Reading an interface step by step: a minibinder for a Ubiquitin Mut7-C domain-containing protein

Our target is a Ubiquitin Mut7-C domain-containing protein from Bacillota, and the chain we work with may be just one domain of it. The binder is a minibinder of 94 residues. Everything here is computed, not measured: the structures are models, and the effect of each sequence change is inferred from how a structure predictor rates the interface.

Target sequence: MKVEVRVFSGLESYIPGTTFGQIIPVPITEGLTGRELLTKLNIPEDKVHTFLVNGIHKDFAVILNDGDRVSLFPAVAGG
Starting binder sequence: SEKEREIRRIAEKYFPLISSAFVKGEPEKLREAFKELKDELAKSDLSESELQSTYSLLSKLLAKKFEKKGIDHEGVWISLHETFMSVVKYKRAQ

Predicted structure:
């Protein structure tokens, strides 16, 4: 099973070799949550302001499915 | 406070403009709404933390509406984030 991850606007620094909006295939296990995906990617949860699954805003507790498209956006400013 | 009222005013002004234009499939109106938002934020005296608060509030309103409809709205999120980031960068350069 895997999901397609896209990171935006500075979150690229957590995933070596990726660029703005590049699709990154990430292996997952059945039952993996969005929060656990962030841990797997070494992306601090507090650095992600907006979490989309298949273009729809979701809570980090959502369970991911095979083939899900995940998009991650940071805050626009520190604070 | 005055800044909290300004944050709310901007978010509440642009939420219906963006959501209506997107739901109705009106790309020119959607572009204009983002342009107007960008211009208004750039002219404001909102701090970066207040810009983040505005972004968070507007994002929350949009997420609630679009989540209910189950519509793929990633393009709106890309534009919204880019709009706010461009204002933050503009103000840092001043």

Let's look at how the starting design sits. In the model, helix 3, helix 4 and the loop between them do the work. On helix 3, the binder's Gln52 hydrogen-bonds to the backbone of the target's Val76 and Ala77, Tyr55 rests against His49 and Val76, and Ala63 and Glu67 reach His57 and Ile56. In the loop, Asp72 forms a salt bridge with the target's Arg69, and His73 bonds to the backbone of Gly55. On helix 4, Glu74 pairs with Arg6 and Arg69, while Trp77, Ile78, His81, Phe84 and Met85 cover a largely greasy strip that includes Leu52, Phe73 and Val76.

We take one step at a time, and each is compared with the template, meaning the best design so far.

1. Upon S59T, the complex with the target is predicted to form more readily, so this variant becomes the template. Residue 59 is on helix 3, close to the target's His49. Serine only grazes that histidine, and so does threonine, so the listed contacts don't really explain the gain. Threonine does carry one extra methyl group, and perhaps that bit of added bulk helps at the edge of the interface.

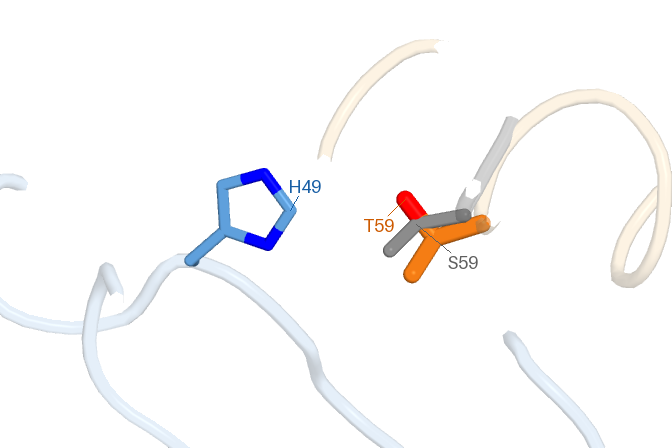
Close-up of S59T beside the target's His49, with the old side chain in gray, the new one in orange and the target's residues in blue. These views use one predicted model apiece and draw its polar contacts as dashes; the discussion ignores those that don't recur across predictions.

2. Should Y55L and H81M be made together, recognition of the target is expected to deteriorate, and the template stays. On helix 3, Tyr55 touches the target's His49 and Val76; Leu55 keeps only Val76. On helix 4, His81 hydrogen-bonds to Ser9 and to the backbone of Pro74, and Met81 loses both bonds while still resting against Ser9, Phe73, Pro74 and Val76. A likely reason is that neither newcomer can replace the polar contacts of histidine, but the pair was made together, so we can't divide the blame.

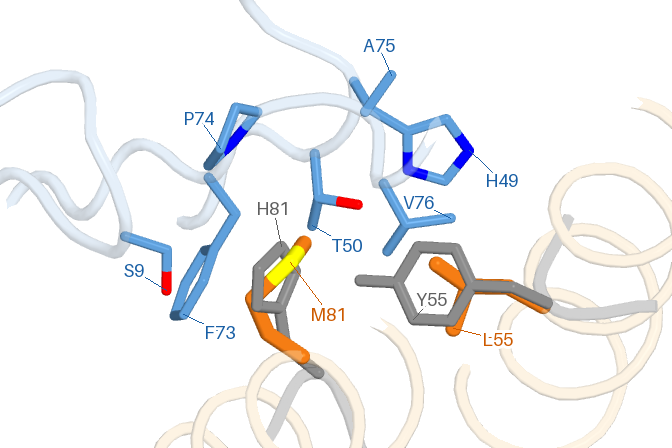
Close-up of Y55L and H81M, with the target's Ser9, His49, Thr50, Phe73, Pro74, Ala75 and Val76.

3. Against the target, the variant with W77M and M85K is predicted to perform far better than the template, and both mutations are carried forward. Both residues are on helix 4. Trp77 covers the target's Thr50, Leu52 and Phe73; the smaller Met77 lets go of Thr50 but keeps the two greasy neighbors. Lys85 still lies against Val76, as Met85 did. Over on helix 3, Thr59 now makes fuller contact with His49. Perhaps the slimmer side chain at 77 lets the surfaces settle better, though nothing here separates the two mutations.

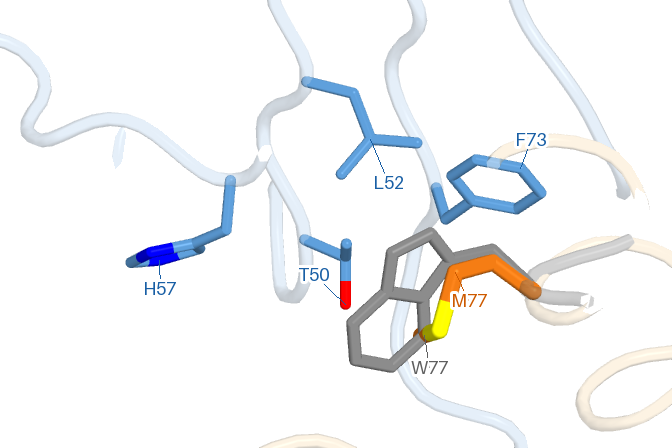
Close-up of W77M, with the target's Thr50, Leu52, His57 and Phe73.

4. Upon A93S, the complex is predicted to form about as readily as before, and the template is unchanged. Residue 93 is near the end of helix 4, and neither alanine nor serine makes a steady contact with the target. A small swap out here, away from the interface, plausibly has little to act on.

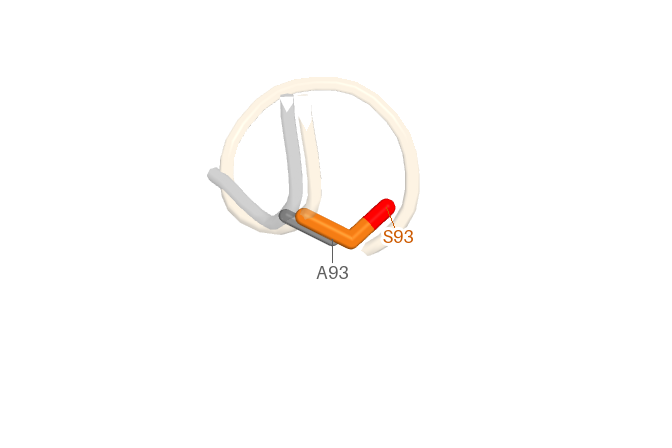
Close-up of A93S, with no target residue close enough to be drawn.

5. Should T54V be made, recognition of the target is expected to continue almost unaltered, and again the template stays. Residue 54 is on helix 3, between two residues that do touch the target, Gln52 and Tyr55, yet it has no steady contact of its own. Threonine and valine are also close in size, so a quiet result is no surprise.

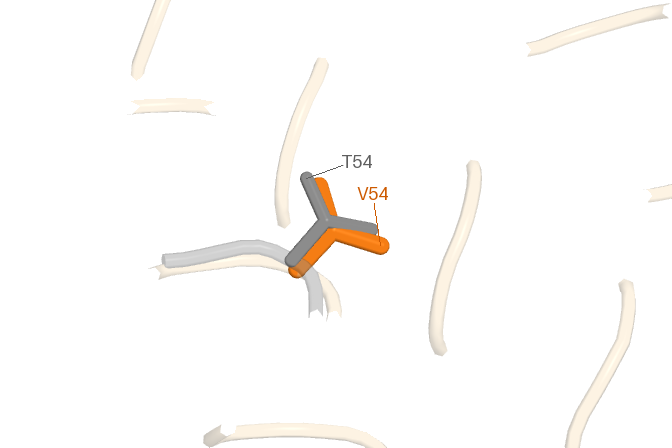
Close-up of T54V, with no target residue close enough to be drawn.

6. Against the target, the variant with S49N, Y55H and I71W is predicted to perform worse than the template, so none of the three is kept. On helix 3, His55 holds on to the target's Val76 but loses His49, and nearby Thr59 loses its contact with His49 too. Asn49, like the serine before it, touches nothing steadily. In the loop, Trp71 only skims Gly55 and Ile56, just as Ile71 did. The thinner cover over His49 may be part of the cost, but three mutations moved at once.

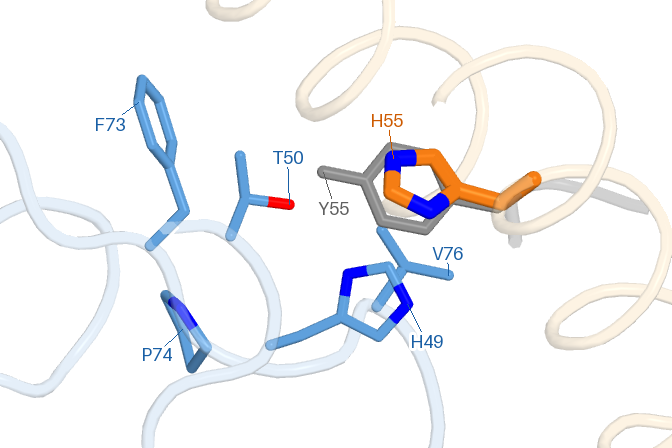
Close-up of Y55H, with the target's His49, Thr50, Phe73, Pro74 and Val76.

7. Upon Q52Y, Y55S and A63R, all on helix 3, the complex is predicted to form far less readily, and the template stands. Gln52 touches the target's Ala75 and Val76 and bonds to the backbone of Val76 and Ala77; Tyr52 keeps only Ala75. Ser55 keeps Val76 but gives up His49. Arg63 still reaches His57. Elsewhere, Glu67 lets go of Ile56 and Lys85 of Val76. The lost hydrogen bonds at 52 and the small serine at 55 are both reasonable suspects, and this step can't choose between them.

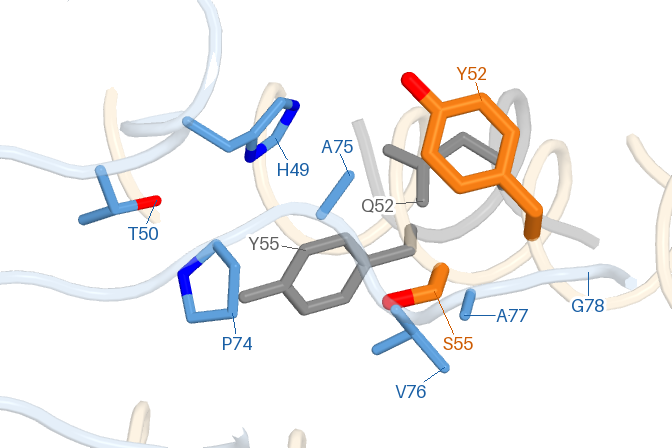
Close-up of Q52Y and Y55S, with the target's His49, Thr50, Pro74, Ala75, Val76, Ala77 and Gly78.

8. Should A63G and V88K be made, recognition of the target is expected to deteriorate, and the template holds. On helix 3, Gly63 has no side chain left to offer, and its contact with the target's His57 fades to a graze. On helix 4, Val88 only brushes Val76 and Ala77, while Lys88 gains a hydrogen bond to the backbone of Val76. Lys85 swaps its contact with Val76 for a hydrogen bond to Ser9. So new polar contacts appear and the prediction still falls. Glycine also tends to loosen a helix, which may contribute.

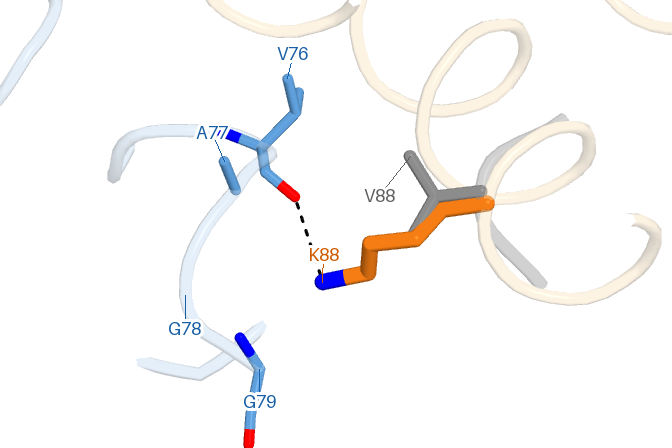
Close-up of V88K, with the target's Val76, Ala77, Gly78 and Gly79.

9. Against the target, the variant with G70E and K85Q is predicted to perform about on par with the template, which stays in place. In the loop, residue 70 just grazes the target's Ile56, as glycine or as glutamate. On helix 4, Gln85 trades the contact with Val76 for a hydrogen bond to Ser9. One contact for another may be a fair exchange here, although a small gain and a small loss could also be cancelling out.

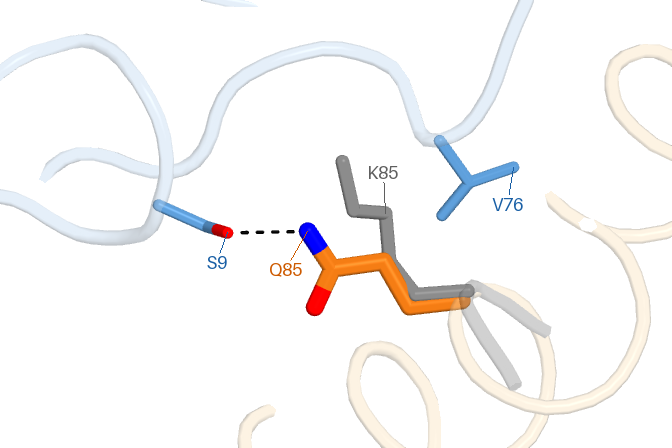
Close-up of K85Q, with the target's Ser9 and Val76.

10. Upon Q52T, D72P and E74Q, the complex is predicted to form far less readily, and the template remains. The model can no longer place the binder with confidence, so there are no new contacts worth reading. We do know what was at stake. In the template, Gln52 bonds to the backbone of the target's Val76 and Ala77, Asp72 pairs with Arg69, and Glu74 pairs with Arg6 and Arg69. Proline and glutamine carry no charge, so both acidic partners of those arginines are gone, which probably hurts. The share of each mutation stays unknown.

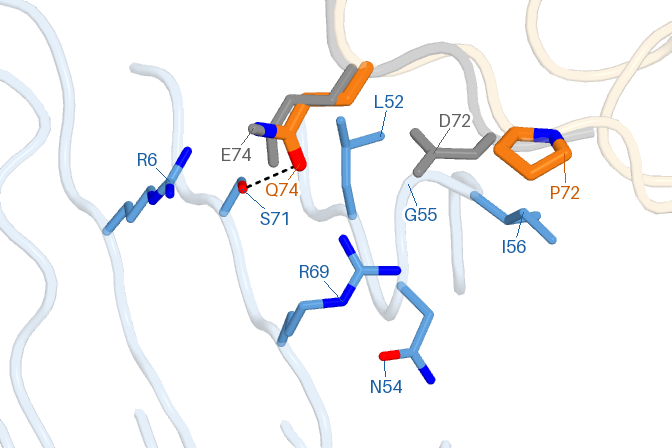
Close-up of D72P and E74Q, with the target's Arg6, Leu52, Asn54, Gly55, Ile56, Arg69 and Ser71.

11. Should D72H be made, recognition of the target is expected to deteriorate badly, and the template keeps its aspartate. This time the mutation is alone, so the loop position answers for itself. Asp72 touches the target's Gly55 and forms a salt bridge with Arg69. His72 loses both, turning to Ile56 and to a hydrogen bond with the backbone of Asn54, while His73 gains a bond to the backbone of His57. The simplest inference is that these new contacts don't make up for the lost negative charge facing Arg69.

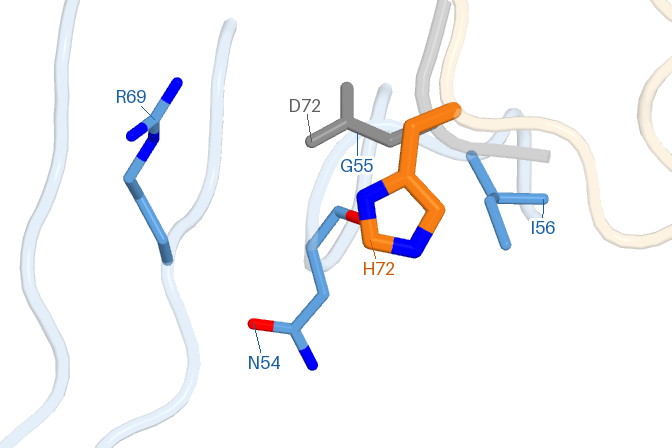
Close-up of D72H, with the target's Asn54, Gly55, Ile56 and Arg69.

12. Against the target, the variant with D72H and E82F is predicted to perform worse than the template, and neither mutation is kept. His72 again loses the target's Gly55 and Arg69, keeping only Ile56 for company. On helix 4, Phe82 settles against the target's Phe20, which Glu82 merely brushed. But Glu74 loses its own salt bridge with Arg69, and Met77 loses Phe73. The drop is smaller than with D72H alone, so the aromatic contact at 82 may give something back, though not enough.

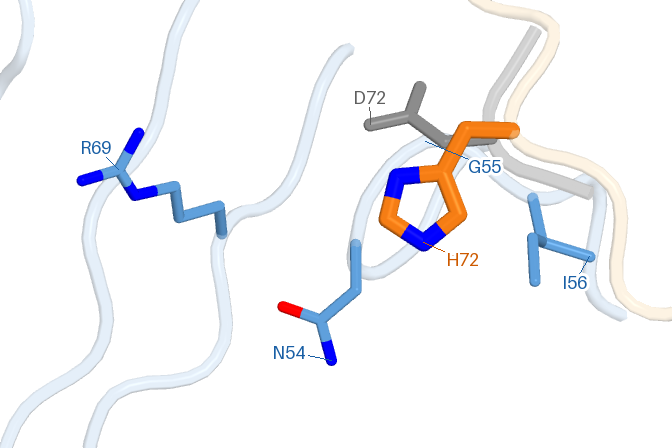
Close-up of D72H in the variant that also carries E82F, with the target's Asn54, Gly55, Ile56 and Arg69.

13. Upon A63Q and K85V, the complex is predicted to form about as readily as before, and the template is unchanged. Gln63 on helix 3 still rests against the target's His57, and Val85 on helix 4 still rests against Val76. With both contacts preserved, a level result makes sense.

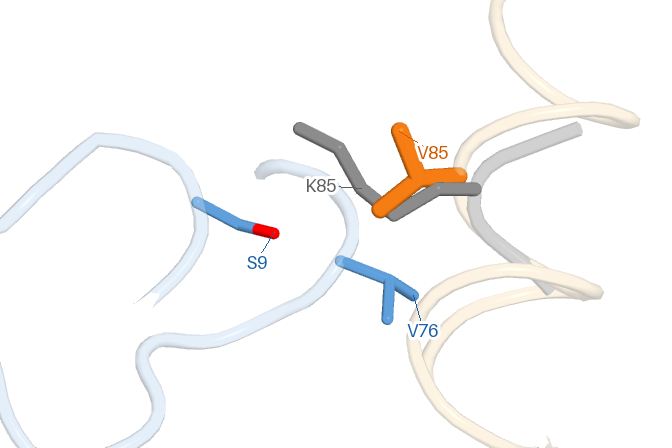
Close-up of K85V, with the target's Ser9 and Val76.

14. Should S86A be made, recognition of the target is expected to continue much as it was, and the template stays. Residue 86 is on helix 4, right beside Lys85, but it has no steady contact with the target in either form. Losing one small polar group there seems to matter little.

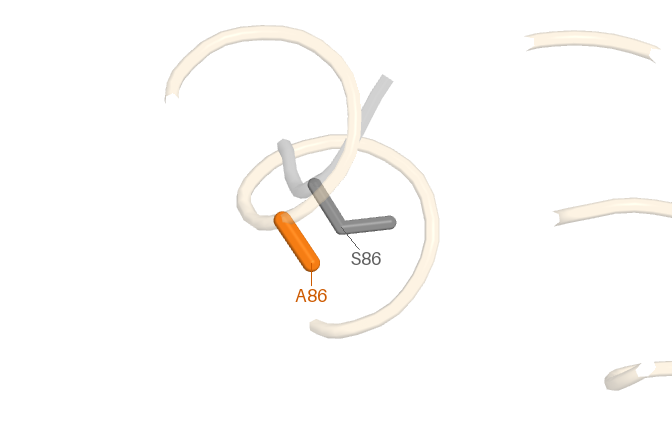
Close-up of S86A, with no target residue close enough to be drawn.

15. Against the target, the variant with K69R, G75L and H81F is predicted to perform better than the template, and all three mutations are carried forward. On helix 4, His81 bonds to the target's Ser9 and touches Phe73, Pro74 and Val76. Phe81 gives up that bond, keeps the rest and adds Phe8 and contact with Ser9. Met77 loses Phe73. Arg69 and Leu75 have no steady contact with the target, before or after. A greasy aromatic ring among Phe8, Phe73 and Val76 is a plausible source of the gain, but the other two mutations may share in it.

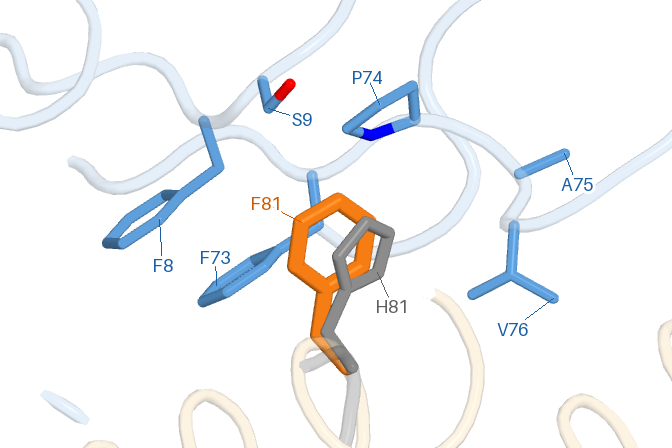
Close-up of H81F, with the target's Phe8, Ser9, Phe73, Pro74, Ala75 and Val76.

16. Upon V88I, the complex is predicted to form about as readily as before, so valine stays in the template. On helix 4, Val88 touches the target's Ala77, while Ile88 touches Val76 instead. Both side chains are greasy and similar in size, and one small contact replaces another.

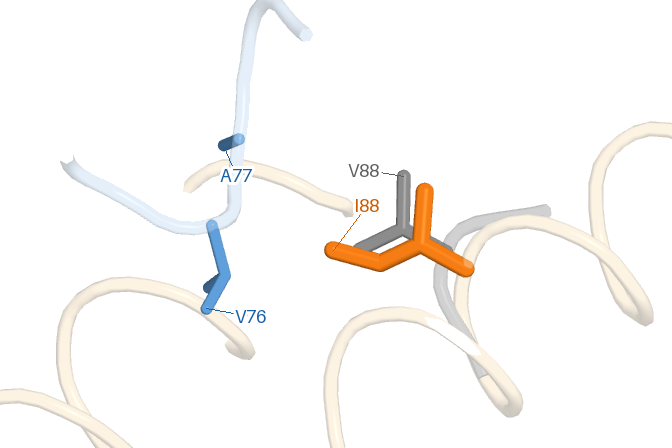
Close-up of V88I, with the target's Val76 and Ala77.

17. Should Q52H, F81Y and V88L be made, recognition of the target is expected to deteriorate badly, and the template stands. His52 touches the target's Ala75 and Ala77 but loses the hydrogen bonds to the backbone of Val76 and Ala77. Tyr81 gains hydrogen bonds to Ser9 and its backbone but loses Phe8. Leu88 moves from Ala77 to Val76. Met77 regains Phe73, and Lys85 swaps Val76 for a bond to Ser9. The loss at 52 is a fair suspect, but the three mutations aren't separated.

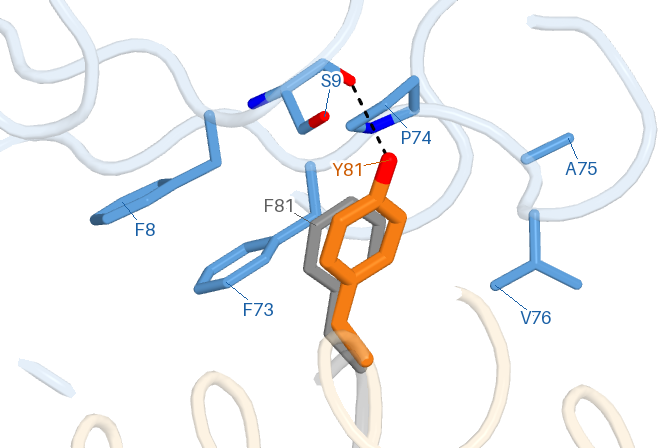
Close-up of F81Y, with the target's Phe8, Ser9, Phe73, Pro74, Ala75 and Val76.

So the best design overall is the one from step 15. It carries S59T, K69R, G75L, W77M, H81F and M85K, and it is predicted to be far better than the starting design.

Final binder sequence: SEKEREIRRIAEKYFPLISSAFVKGEPEKLREAFKELKDELAKSDLSESELQSTYSLLTKLLAKKFEKRGIDHELVMISLFETFKSVVKYKRAQ

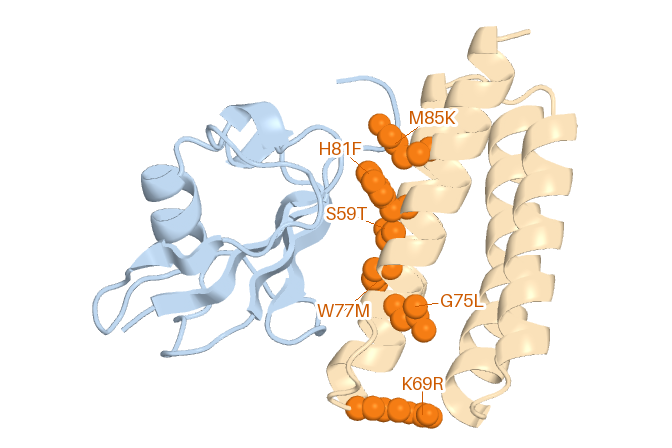
The whole final complex, with the target in pale blue, the binder in pale orange and the side chains that differ from the start as orange spheres.

What does this target want from a binder? Start with charge. The predictions favor an acid at 72, facing the target's Arg69, and this is our firmest lesson, because D72H fails even alone. Glu74, which pairs with Arg6 and Arg69, looks valuable too, but it was only changed alongside others.

Next, helix 3. The predictions favor glutamine at 52, whose side chain bonds to the backbone of Val76 and Ala77. Tyrosine, threonine and histidine there all came with large losses, always in company. They also favor tyrosine at 55, touching both His49 and Val76; leucine, histidine and serine each lost His49, again in mixed variants. Threonine at 59 is a modest, isolated gain. At 63, glutamine is tolerated, while glycine and arginine appeared only in losing combinations.

Then the greasy strip under helix 4. The predictions favor phenylalanine at 81, against Phe8, Phe73 and Val76, and methionine at 77, against Leu52, though both arrived with other mutations. Position 85 is forgiving: lysine, glutamine and valine all look workable. At 88, valine and isoleucine are equals, while lysine and leucine were seen only in variants that did worse.

What to avoid, then, is removing the acid that faces Arg69, giving up the hydrogen bonds of Gln52, or uncovering His49. And a new hydrogen bond is no guarantee: several variants gained one and were still predicted to do worse. Positions 54, 86 and 93, away from the target, changed almost nothing. All of this remains a prediction until someone tests it at the bench.